The binder covered a mostly helical surface on an FH2 domain-containing protein from Meloidogyne. This surface ran from the target's Ala33, Leu36, Pro37 and Thr38, through a patch around Lys85, Ser87 and Met91, to Asp94, Glu95 and Tyr98. The starting design was a 70-residue minibinder that met it with two helices. All structures and binding changes here came from computer prediction, not measurement.

Target sequence: MSFEDEQLSNQLEGWNALPAETLSKIKVIKSDAALLPTQKQELINALIDGLPDKAIDMIPDPPEFNKIPKELKECFKQIFRRKEKFSFKCMKADEMIYTLPDDQKAIFTAFKNSIIVFMGYT

Starting design: MSRRARERLRELYEAKDAFAEAADRLYLELRKIIPDQREVDRIYYRIMEPGERAFNRAKEAIFEEDRRER

Structure prediction before any mutation:
């Protein structure tokens, strides 16, 4: 593991909570020069989809998430727990966000962005 | 959301996916030609960033139109 890979891993709090085997596989995928950027993303999405439902709970909360009812948080998280193409999950998330009051829209948009970063879109 | 707005959102996401596939093919060719991998990665992100901004603006326009039609 390179120095840069270890620093990146330590900077992503949600990734540090993943099983060590899963984190190792993600690092191999990200460093694989034979993989195209969209292939890397879909492979990481598939690895996360294969984990227990708790993996989504490891993603850092956005600002003001404590103001959101638990049931609404779980409803949004369930979108990303399904075994679906990542872009489809993002589309369904946008449909849900559209229905929310403006202050909640901003909070869930921030959370969606955290999920996207978690899935390797950096 | 109206059925029309959902259909437009789906089409927009499909176009984003197609754009990403095209960018990947360009990335592969850049890797063959440009020896500095960091430079290739920077070029790739500079292509993707404006595309993401355009996608987000179009998404906002779909939602704005749907709200006006309610």
């Amino acid at each position: 593991m390179s120095f840069e890979d270890e620093q990146l891993s330590n900077q992503l709090e949600g990734w540090n909570a993943l099983p060590a085997e899963t984190l190792s596989k993600i690092k191999v995928i990200k460093s694989d020069a034979a993989l195209l950027p969209t292939q890397k993303q879909e492979l990481i999405n598939a690895l996360i989809d294969g984990l227990p439902d708790k993996a989504i709970d490891m993603i850092p909360d956005p600002p003001e998430f404590n103001k959101i009812p638990k049931e609404l948080k779980e409803c949004f998280k369930q979108i990303f727990r399904r075994k679906e193409k990542f872009s489809f999950k993002c589309m369904k998330a946008d449909e849900m966000i559209y229905t929310l009051p403006d202050d909640q829209k901003a909070i869930f948009t921030a959370f969606k962005n955290s999920i996207i970063v978690f899935m390797g879109y950096t | 959301m109206s059925r029309r707005a959902r259909e437009r959102l789906r089409e927009l996401y499909e176009a984003k996916d197609a754009f990403a596939e095209a960018a990947d093919r360009l990335y592969l060719e850049l890797r063959k030609i440009i020896p500095d991998q960091r430079e290739v990665d920077r070029i790739y992100y500079r292509i993707m960033e404006p595309g993401e901004r355009a996608f987000n603006r179009a998404k906002e326009a779909i939602f704005e139109e749907d709200r006006r039609e309610r």

Each trial changed binder residues in the working design, the best one up to that point, and was compared with it.

The first trial changed Glu21 to Arg and Leu28 to Ser, both in helix 1, and the predicted binding outlook was positive. The smaller Ser28 gave up most of the packing against target Leu36, and Arg21 sat near the like-charged target Lys85. Neither looked helpful, but binder Lys16 gained a hydrogen bond to the backbone of target Thr122, so the benefit may have been indirect. Both changes were carried forward.

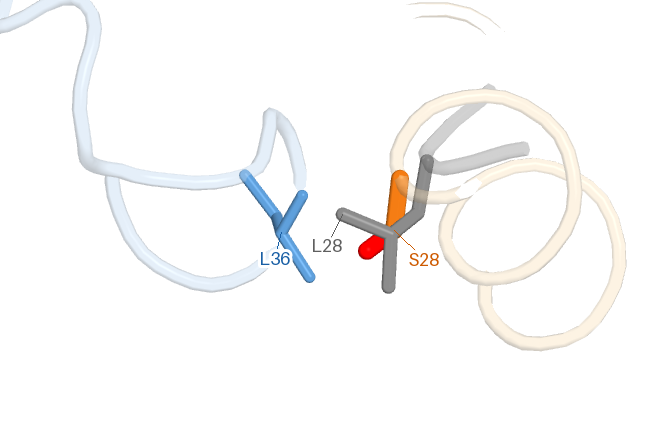
Leu28 to Ser beside target Leu36, with the old side chain gray, the new one orange and target residues blue, as in all the close-ups. Only one of the repeated predictions is pictured each time, with dashes for its possible hydrogen bonds; the discussion ignores those that don't recur across predictions.

Under Tyr13 to Asp, predicted binding was far worse. The tyrosine, in helix 1, had packed against target Ser87, Cys90, Met91 and Asp94 and hydrogen bonded to Asp94. With aspartate, the binder could not be placed reliably. A short acid probably could neither fill that space nor supply the same bond. Tyr13 stayed.

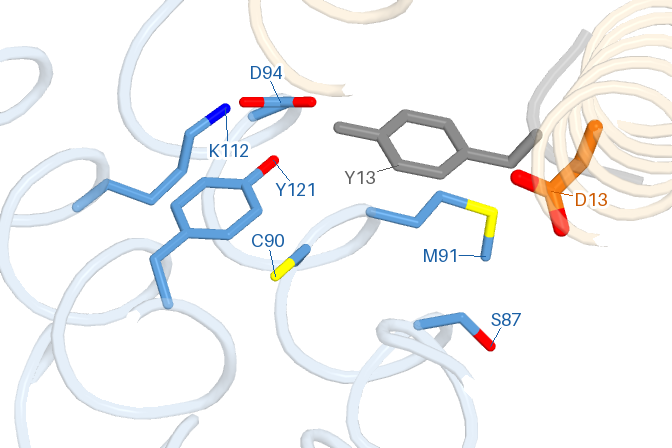
Tyr13 to Asp among target Ser87, Cys90, Met91, Asp94, Lys112 and Tyr121.

For Asp17 to Trp, the takeaway was a large predicted loss of binding. Asp17 had formed a salt bridge with target Lys85 and hydrogen bonds with Ser87 and Tyr121. The tryptophan lay against target Thr38 and Glu42 instead, and neighboring binder Lys16 lost its hold on target Tyr121 and Thr122. Packing apparently could not replace the carboxylate's polar network, and the change was dropped.

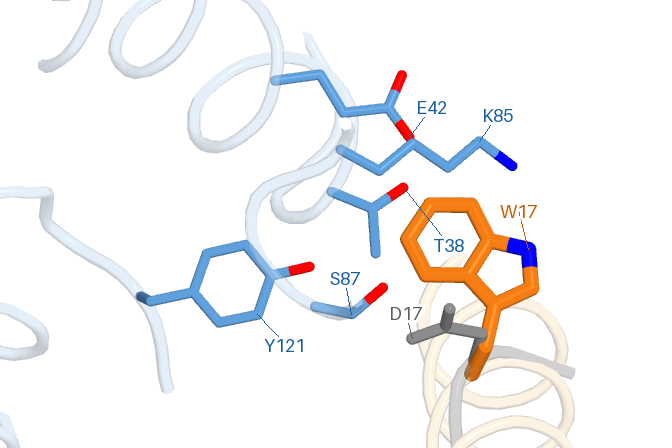
Asp17 to Trp with target Thr38, Glu42, Lys85, Ser87 and Tyr121.

With Phe63 changed to Ile in helix 2, the binder was expected to bind about equally well. Both side chains rested on target Tyr98, which suggested that this contact did not need an aromatic ring. The working design kept Phe63.

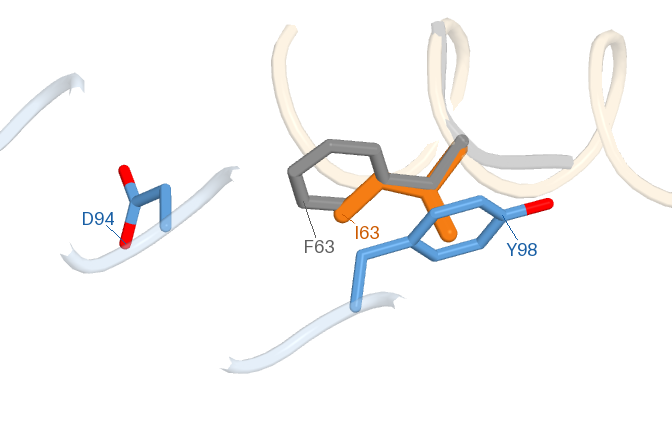
Phe63 to Ile near target Asp94 and Tyr98.

The Ala22 to Glu variant showed improved predicted binding. Neither side chain made steady contact with the target from this helix 1 position, although binder Gln37 newly packed against target Ala33. The contacts offered no direct explanation for the gain. Glu22 joined the working design.

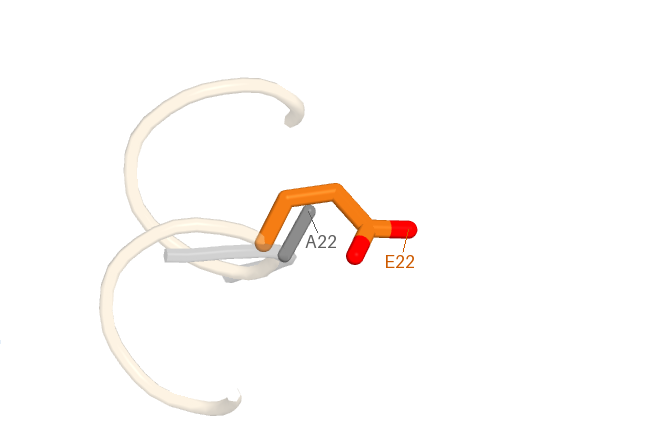
Ala22 to Glu, with no target residue close enough to draw.

The next trial combined Arg6 to Asn, Asp24 to Ile, Tyr27 to Phe and Arg67 to Ile, and its predicted outlook was strongly negative. Asn6 made a hydrogen bond to target Glu95 where there had been a salt bridge. Ile24 packed on target Leu36 and Gln39 but could not reproduce the aspartate's hydrogen bonds to the side chain and backbone of Thr38. Phe27 shifted from target Pro37 to Leu36, while Ile67 stayed on Tyr98. The lost polar anchoring was a plausible cause, though no change could be singled out. None was kept.

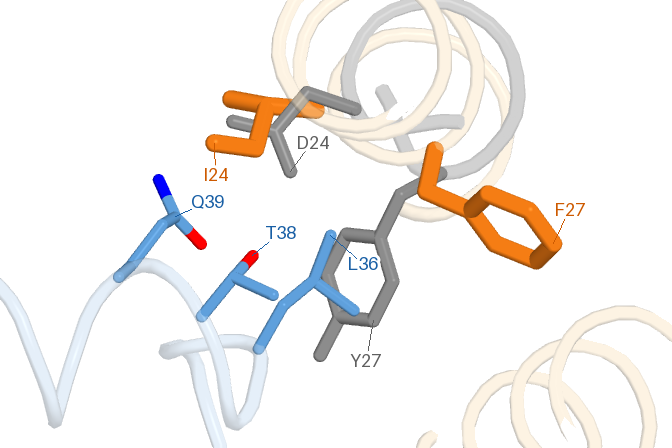
Asp24 to Ile and Tyr27 to Phe near target Leu36, Thr38 and Gln39, with the old binder laid onto the new pose.

Under Met1 to Ser and Arg21 to Glu, predicted binding was worse. Met1, in the binder's N-terminal loop, had lain across target Glu95 and Tyr98, whereas serine made no lasting contact. Restoring Glu21 removed a light touch on target Thr38. The binder also lost the salt bridge from Arg6 to target Glu95 and the hydrogen bond from Lys16 to target Thr122. Either change could have been responsible, and both were discarded.

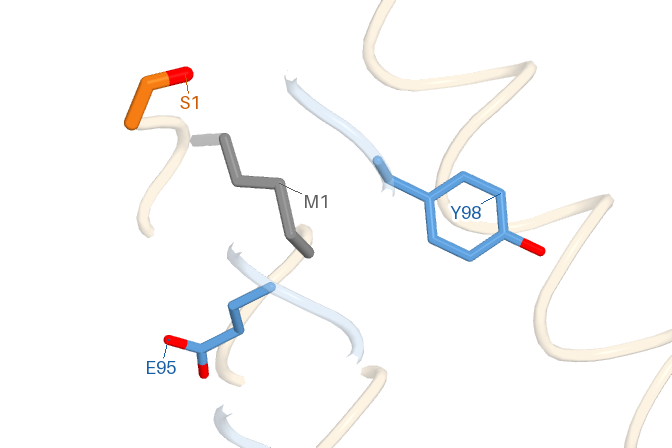
Met1 to Ser beside target Glu95 and Tyr98.

For Met1 to Ile with Lys16 to Met, the computed result was that binding deteriorated sharply. Ile1 still reached target Tyr98 but not Glu95. Met16, with no amino group to offer, lost the hydrogen bond to the target Thr122 backbone along with the packing on Tyr121. Binder Asp17 also lost its bond to that tyrosine. Lys16 may have helped organize this region, but its effect was not separated from that of Met1. Both original residues stayed.

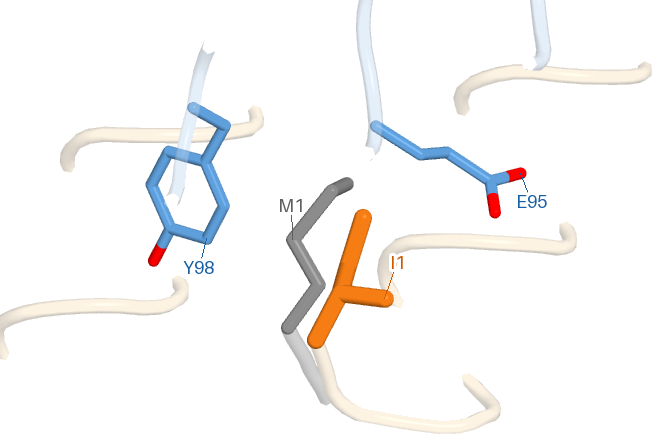
Met1 to Ile beside target Glu95 and Tyr98.

If Arg67 became Tyr, the binder was predicted to bind about as well as before. The arginine, near the end of helix 2, had packed on target Tyr98 close to the like-charged Lys105. Tyrosine kept the packing and hydrogen bonded to Lys105 and the Tyr98 backbone. Meanwhile binder Arg31 lost a bond to the backbone of target Ala34. The better-looking local chemistry brought no net gain, and the change was not adopted.

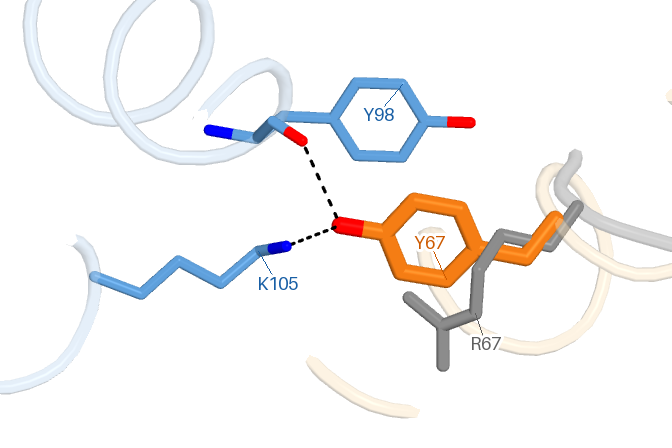
Arg67 to Tyr with target Tyr98 and Lys105.

The variant with Asp17 to Ile, Ser28 to Tyr, Tyr45 to Asn and Phe63 to Met showed reduced predicted binding. Ile17 merely packed on target Ser87, without the salt bridge to Lys85 or the hydrogen bonds. Tyr28 restored packing on target Leu36, Asn45 grazed Thr122 as its predecessor had, and Met63 remained on Tyr98. Given the earlier tryptophan result, losing Asp17 was the likeliest cause. The set was dropped.

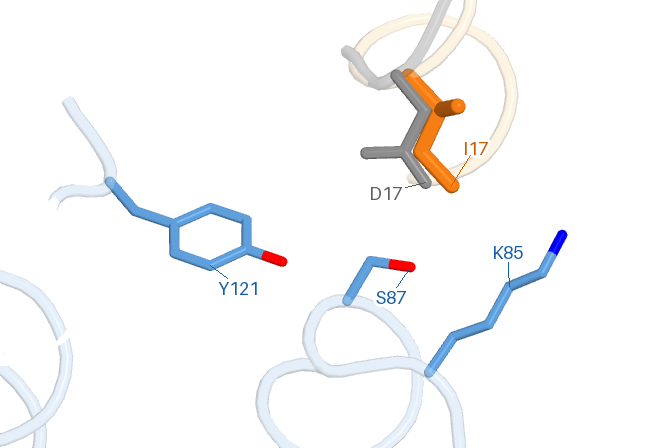
Asp17 to Ile with target Lys85, Ser87 and Tyr121.

For Gln37 to Arg in helix 2, the predicted outlook was neutral. Arginine kept the packing on target Ala33 but brought a positive charge near Lys40, and binder Arg31 lost its bond to target Ala34. The longer side chain seemed to add nothing useful, and Gln37 stayed.

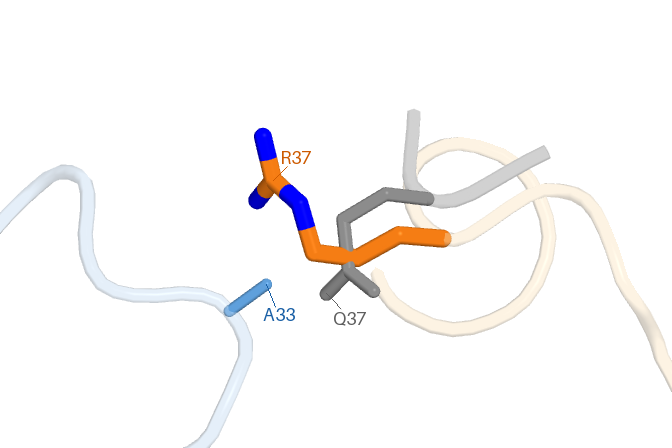
Gln37 to Arg beside target Ala33.

Under Asp24 to Val, Met48 to His, Asp66 to Met and Arg67 to Tyr, predicted binding was far worse. Like isoleucine before it, Val24 packed on target Leu36 and Gln39 without bonding to Thr38. His48 lost the methionine's contact with target Thr122. Met66 lay on target Tyr98 without the aspartate's hydrogen bond, and Tyr67 bonded to Lys105. Since Tyr67 alone had been neutral, the other changes were the more likely culprits. None was carried forward.

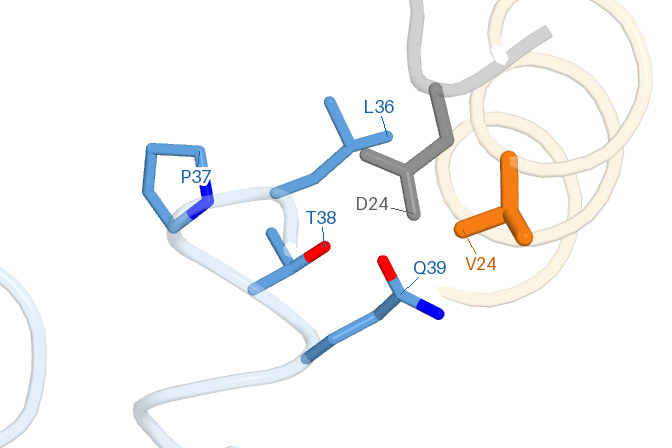
Asp24 to Val with target Leu36, Pro37, Thr38 and Gln39.

The takeaway for Tyr13 to Ser, Arg21 to Gln, Asp24 to Ala and Tyr44 to Arg was a steep fall in predicted binding. No dependable pose emerged, so the new contacts were unknown. The set removed the ring beside target Met91, the carboxylate bonded to Thr38 and the helix 2 ring resting on Pro37. Serine kept a hydroxyl at position 13 but probably lacked the reach and bulk of tyrosine. The working design stood.

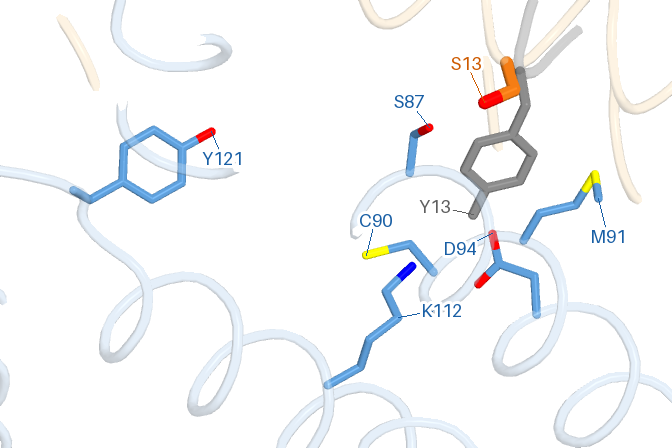
Tyr13 to Ser among target Ser87, Cys90, Met91, Asp94, Lys112 and Tyr121.

With Met1 changed to Asp, Tyr13 to His, Ala20 to Leu and Phe63 to Leu, the binder was expected to bind far worse. Its placement was again uncertain. Histidine may have been too short to match the tyrosine's packing and its bonds to target Asp94 and Lys112. However, the set also put an acid where Met1 had met target Glu95, added bulk near Thr38 and removed a ring from beside Tyr98. The blame could not be divided, and nothing was kept.

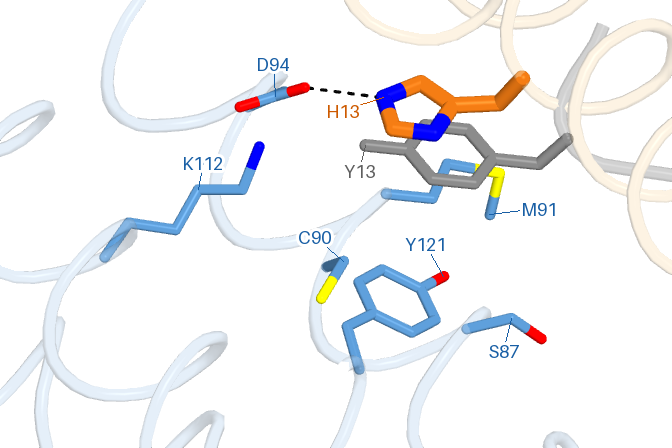
Tyr13 to His among target Ser87, Cys90, Met91, Asp94, Lys112 and Tyr121.

The variant with Arg6 to Lys, Ser28 to Ala, Arg31 to Gln and Arg67 to Tyr showed improved predicted binding. Lys6 packed on target Glu95 without the former salt bridge, and Ala28, like serine, only brushed Leu36. Gln31 kept the hydrogen bond to the target Ala33 backbone but let go of Ala34. Tyr67 bonded to target Lys105 and the Tyr98 backbone, and binder Tyr45 settled against target Thr122. Tyr67 had not helped alone, so the gain presumably involved the other changes or their combination. All four entered the working design.

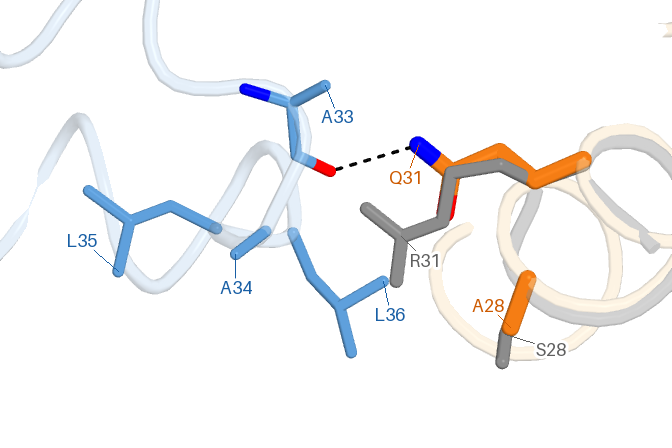
Arg31 to Gln and Ser28 to Ala along target Ala33, Ala34, Leu35 and Leu36.

For Lys16 to Leu with Asp66 to Val, the predicted outlook was strongly negative. Lys16 had bonded to the backbone of target Thr122, and Asp66 to target Tyr98. Neither hydrophobic replacement could form such a side-chain bond, which may explain why no trustworthy pose was found. Both changes were discarded.

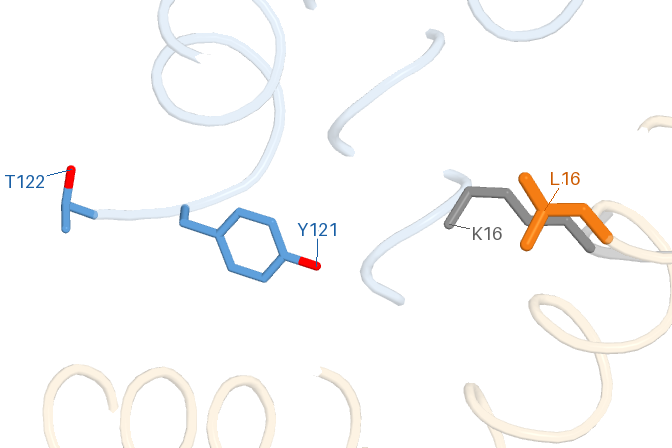
Lys16 to Leu beside target Tyr121 and Thr122.

Under Tyr27 to Phe, predicted binding was essentially unaffected. Both rings packed on target Pro37, as aromatic rings often do against proline, so the hydroxyl appeared dispensable at this helix 1 position. Tyr27 was retained.

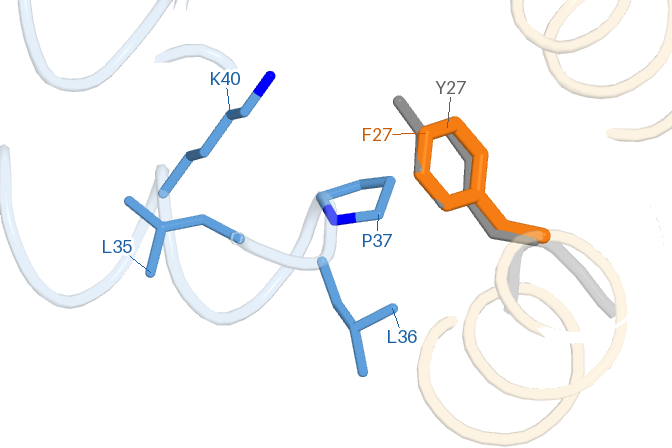
Tyr27 to Phe with target Leu35, Leu36, Pro37 and Lys40.

For Tyr13 to Phe, Phe63 to Trp, Asp66 to Gly and Tyr67 to Phe, the computed result was that binding deteriorated greatly. No convincing pose remained. Phe13 lacked the hydroxyl that had bonded to target Asp94 and Lys112. Around target Tyr98, Gly66 and Phe67 removed hydrogen-bonding groups while Trp63 added bulk, and glycine may also have weakened the helix. The trial therefore did not isolate the Tyr13 hydroxyl. The set was dropped.

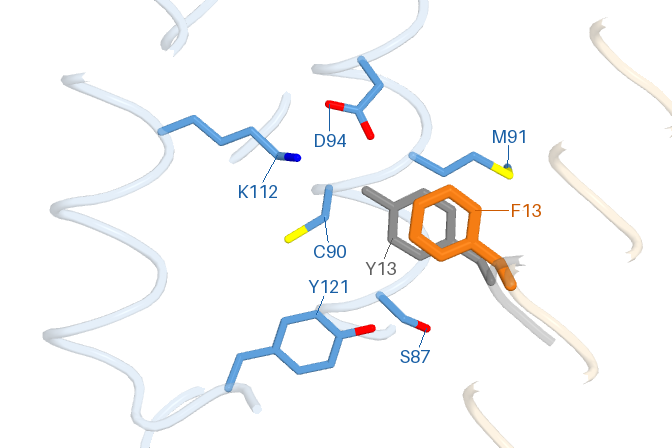
Tyr13 to Phe among target Ser87, Cys90, Met91, Asp94, Lys112 and Tyr121, with the variant laid onto the earlier design's pose.

If Lys16 became His, Asp17 became Asn, Arg25 became Glu and Gln31 became Arg, the binder was predicted to bind far worse. His16 lost contact with target Tyr121 and Thr122. The uncharged Asn17 kept the hydrogen bond to target Ser87 but lost the links to Lys85 and Tyr121. Position 25 stayed out of steady contact, and Arg31 only skimmed target Ala33. The losses at positions 16 and 17 fitted earlier trials and were the probable cause. None of the changes was kept.

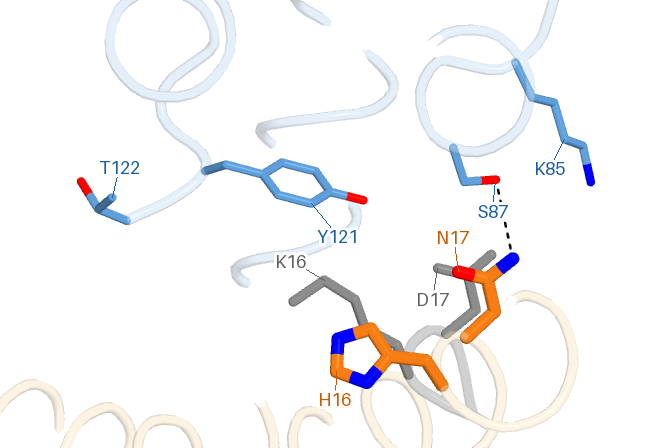
Asp17 to Asn and Lys16 to His with target Lys85, Ser87, Tyr121 and Thr122.

The best design overall carried Arg6 to Lys, Glu21 to Arg, Ala22 to Glu, Leu28 to Ala, Arg31 to Gln and Arg67 to Tyr. Its predicted binding was far better than that of the start, and its interface was modelled with confidence.

Final design: MSRRAKERLRELYEAKDAFAREADRLYAELQKIIPDQREVDRIYYRIMEPGERAFNRAKEAIFEEDYRER

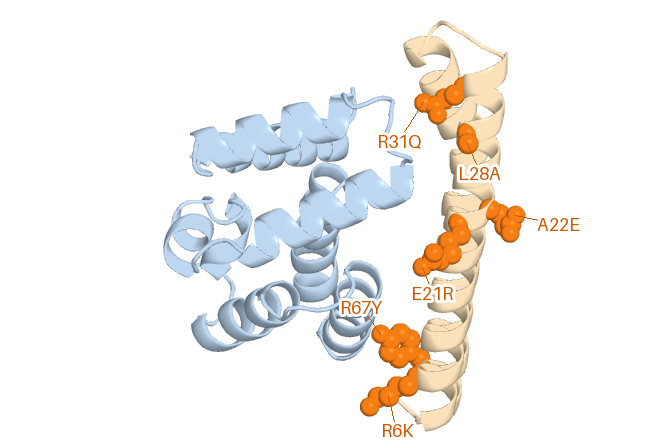
The whole final complex, with the target pale blue, the binder pale orange and the side chains that differ from the start as orange spheres.

On this target, the predictions favored a binder anchored by helix 1. Position 13 called for tyrosine, with its ring against target Cys90 and Met91 and its hydroxyl reaching Asp94 and Lys112. Position 17 called for aspartate, facing target Lys85, Ser87 and Tyr121. The clearest evidence was at these positions, where single changes caused large predicted losses. Support for binder Lys16 at target Thr122, Asp24 at Thr38, and Met1 and Asp66 at Tyr98 came only from combined changes.

The predictions were more permissive elsewhere. Binder position 27 accepted Tyr or Phe against target Pro37, and position 63 accepted Phe or Ile against target Tyr98. The gains came from changes around or outside the anchors, including a small residue at 28 and glutamate at 22, for reasons the contacts left unclear. What the predictions argued for avoiding was replacing Tyr13, removing the charge at 17, or trading the hydrogen-bonding side chains at 16, 24 and 66 for hydrophobic ones.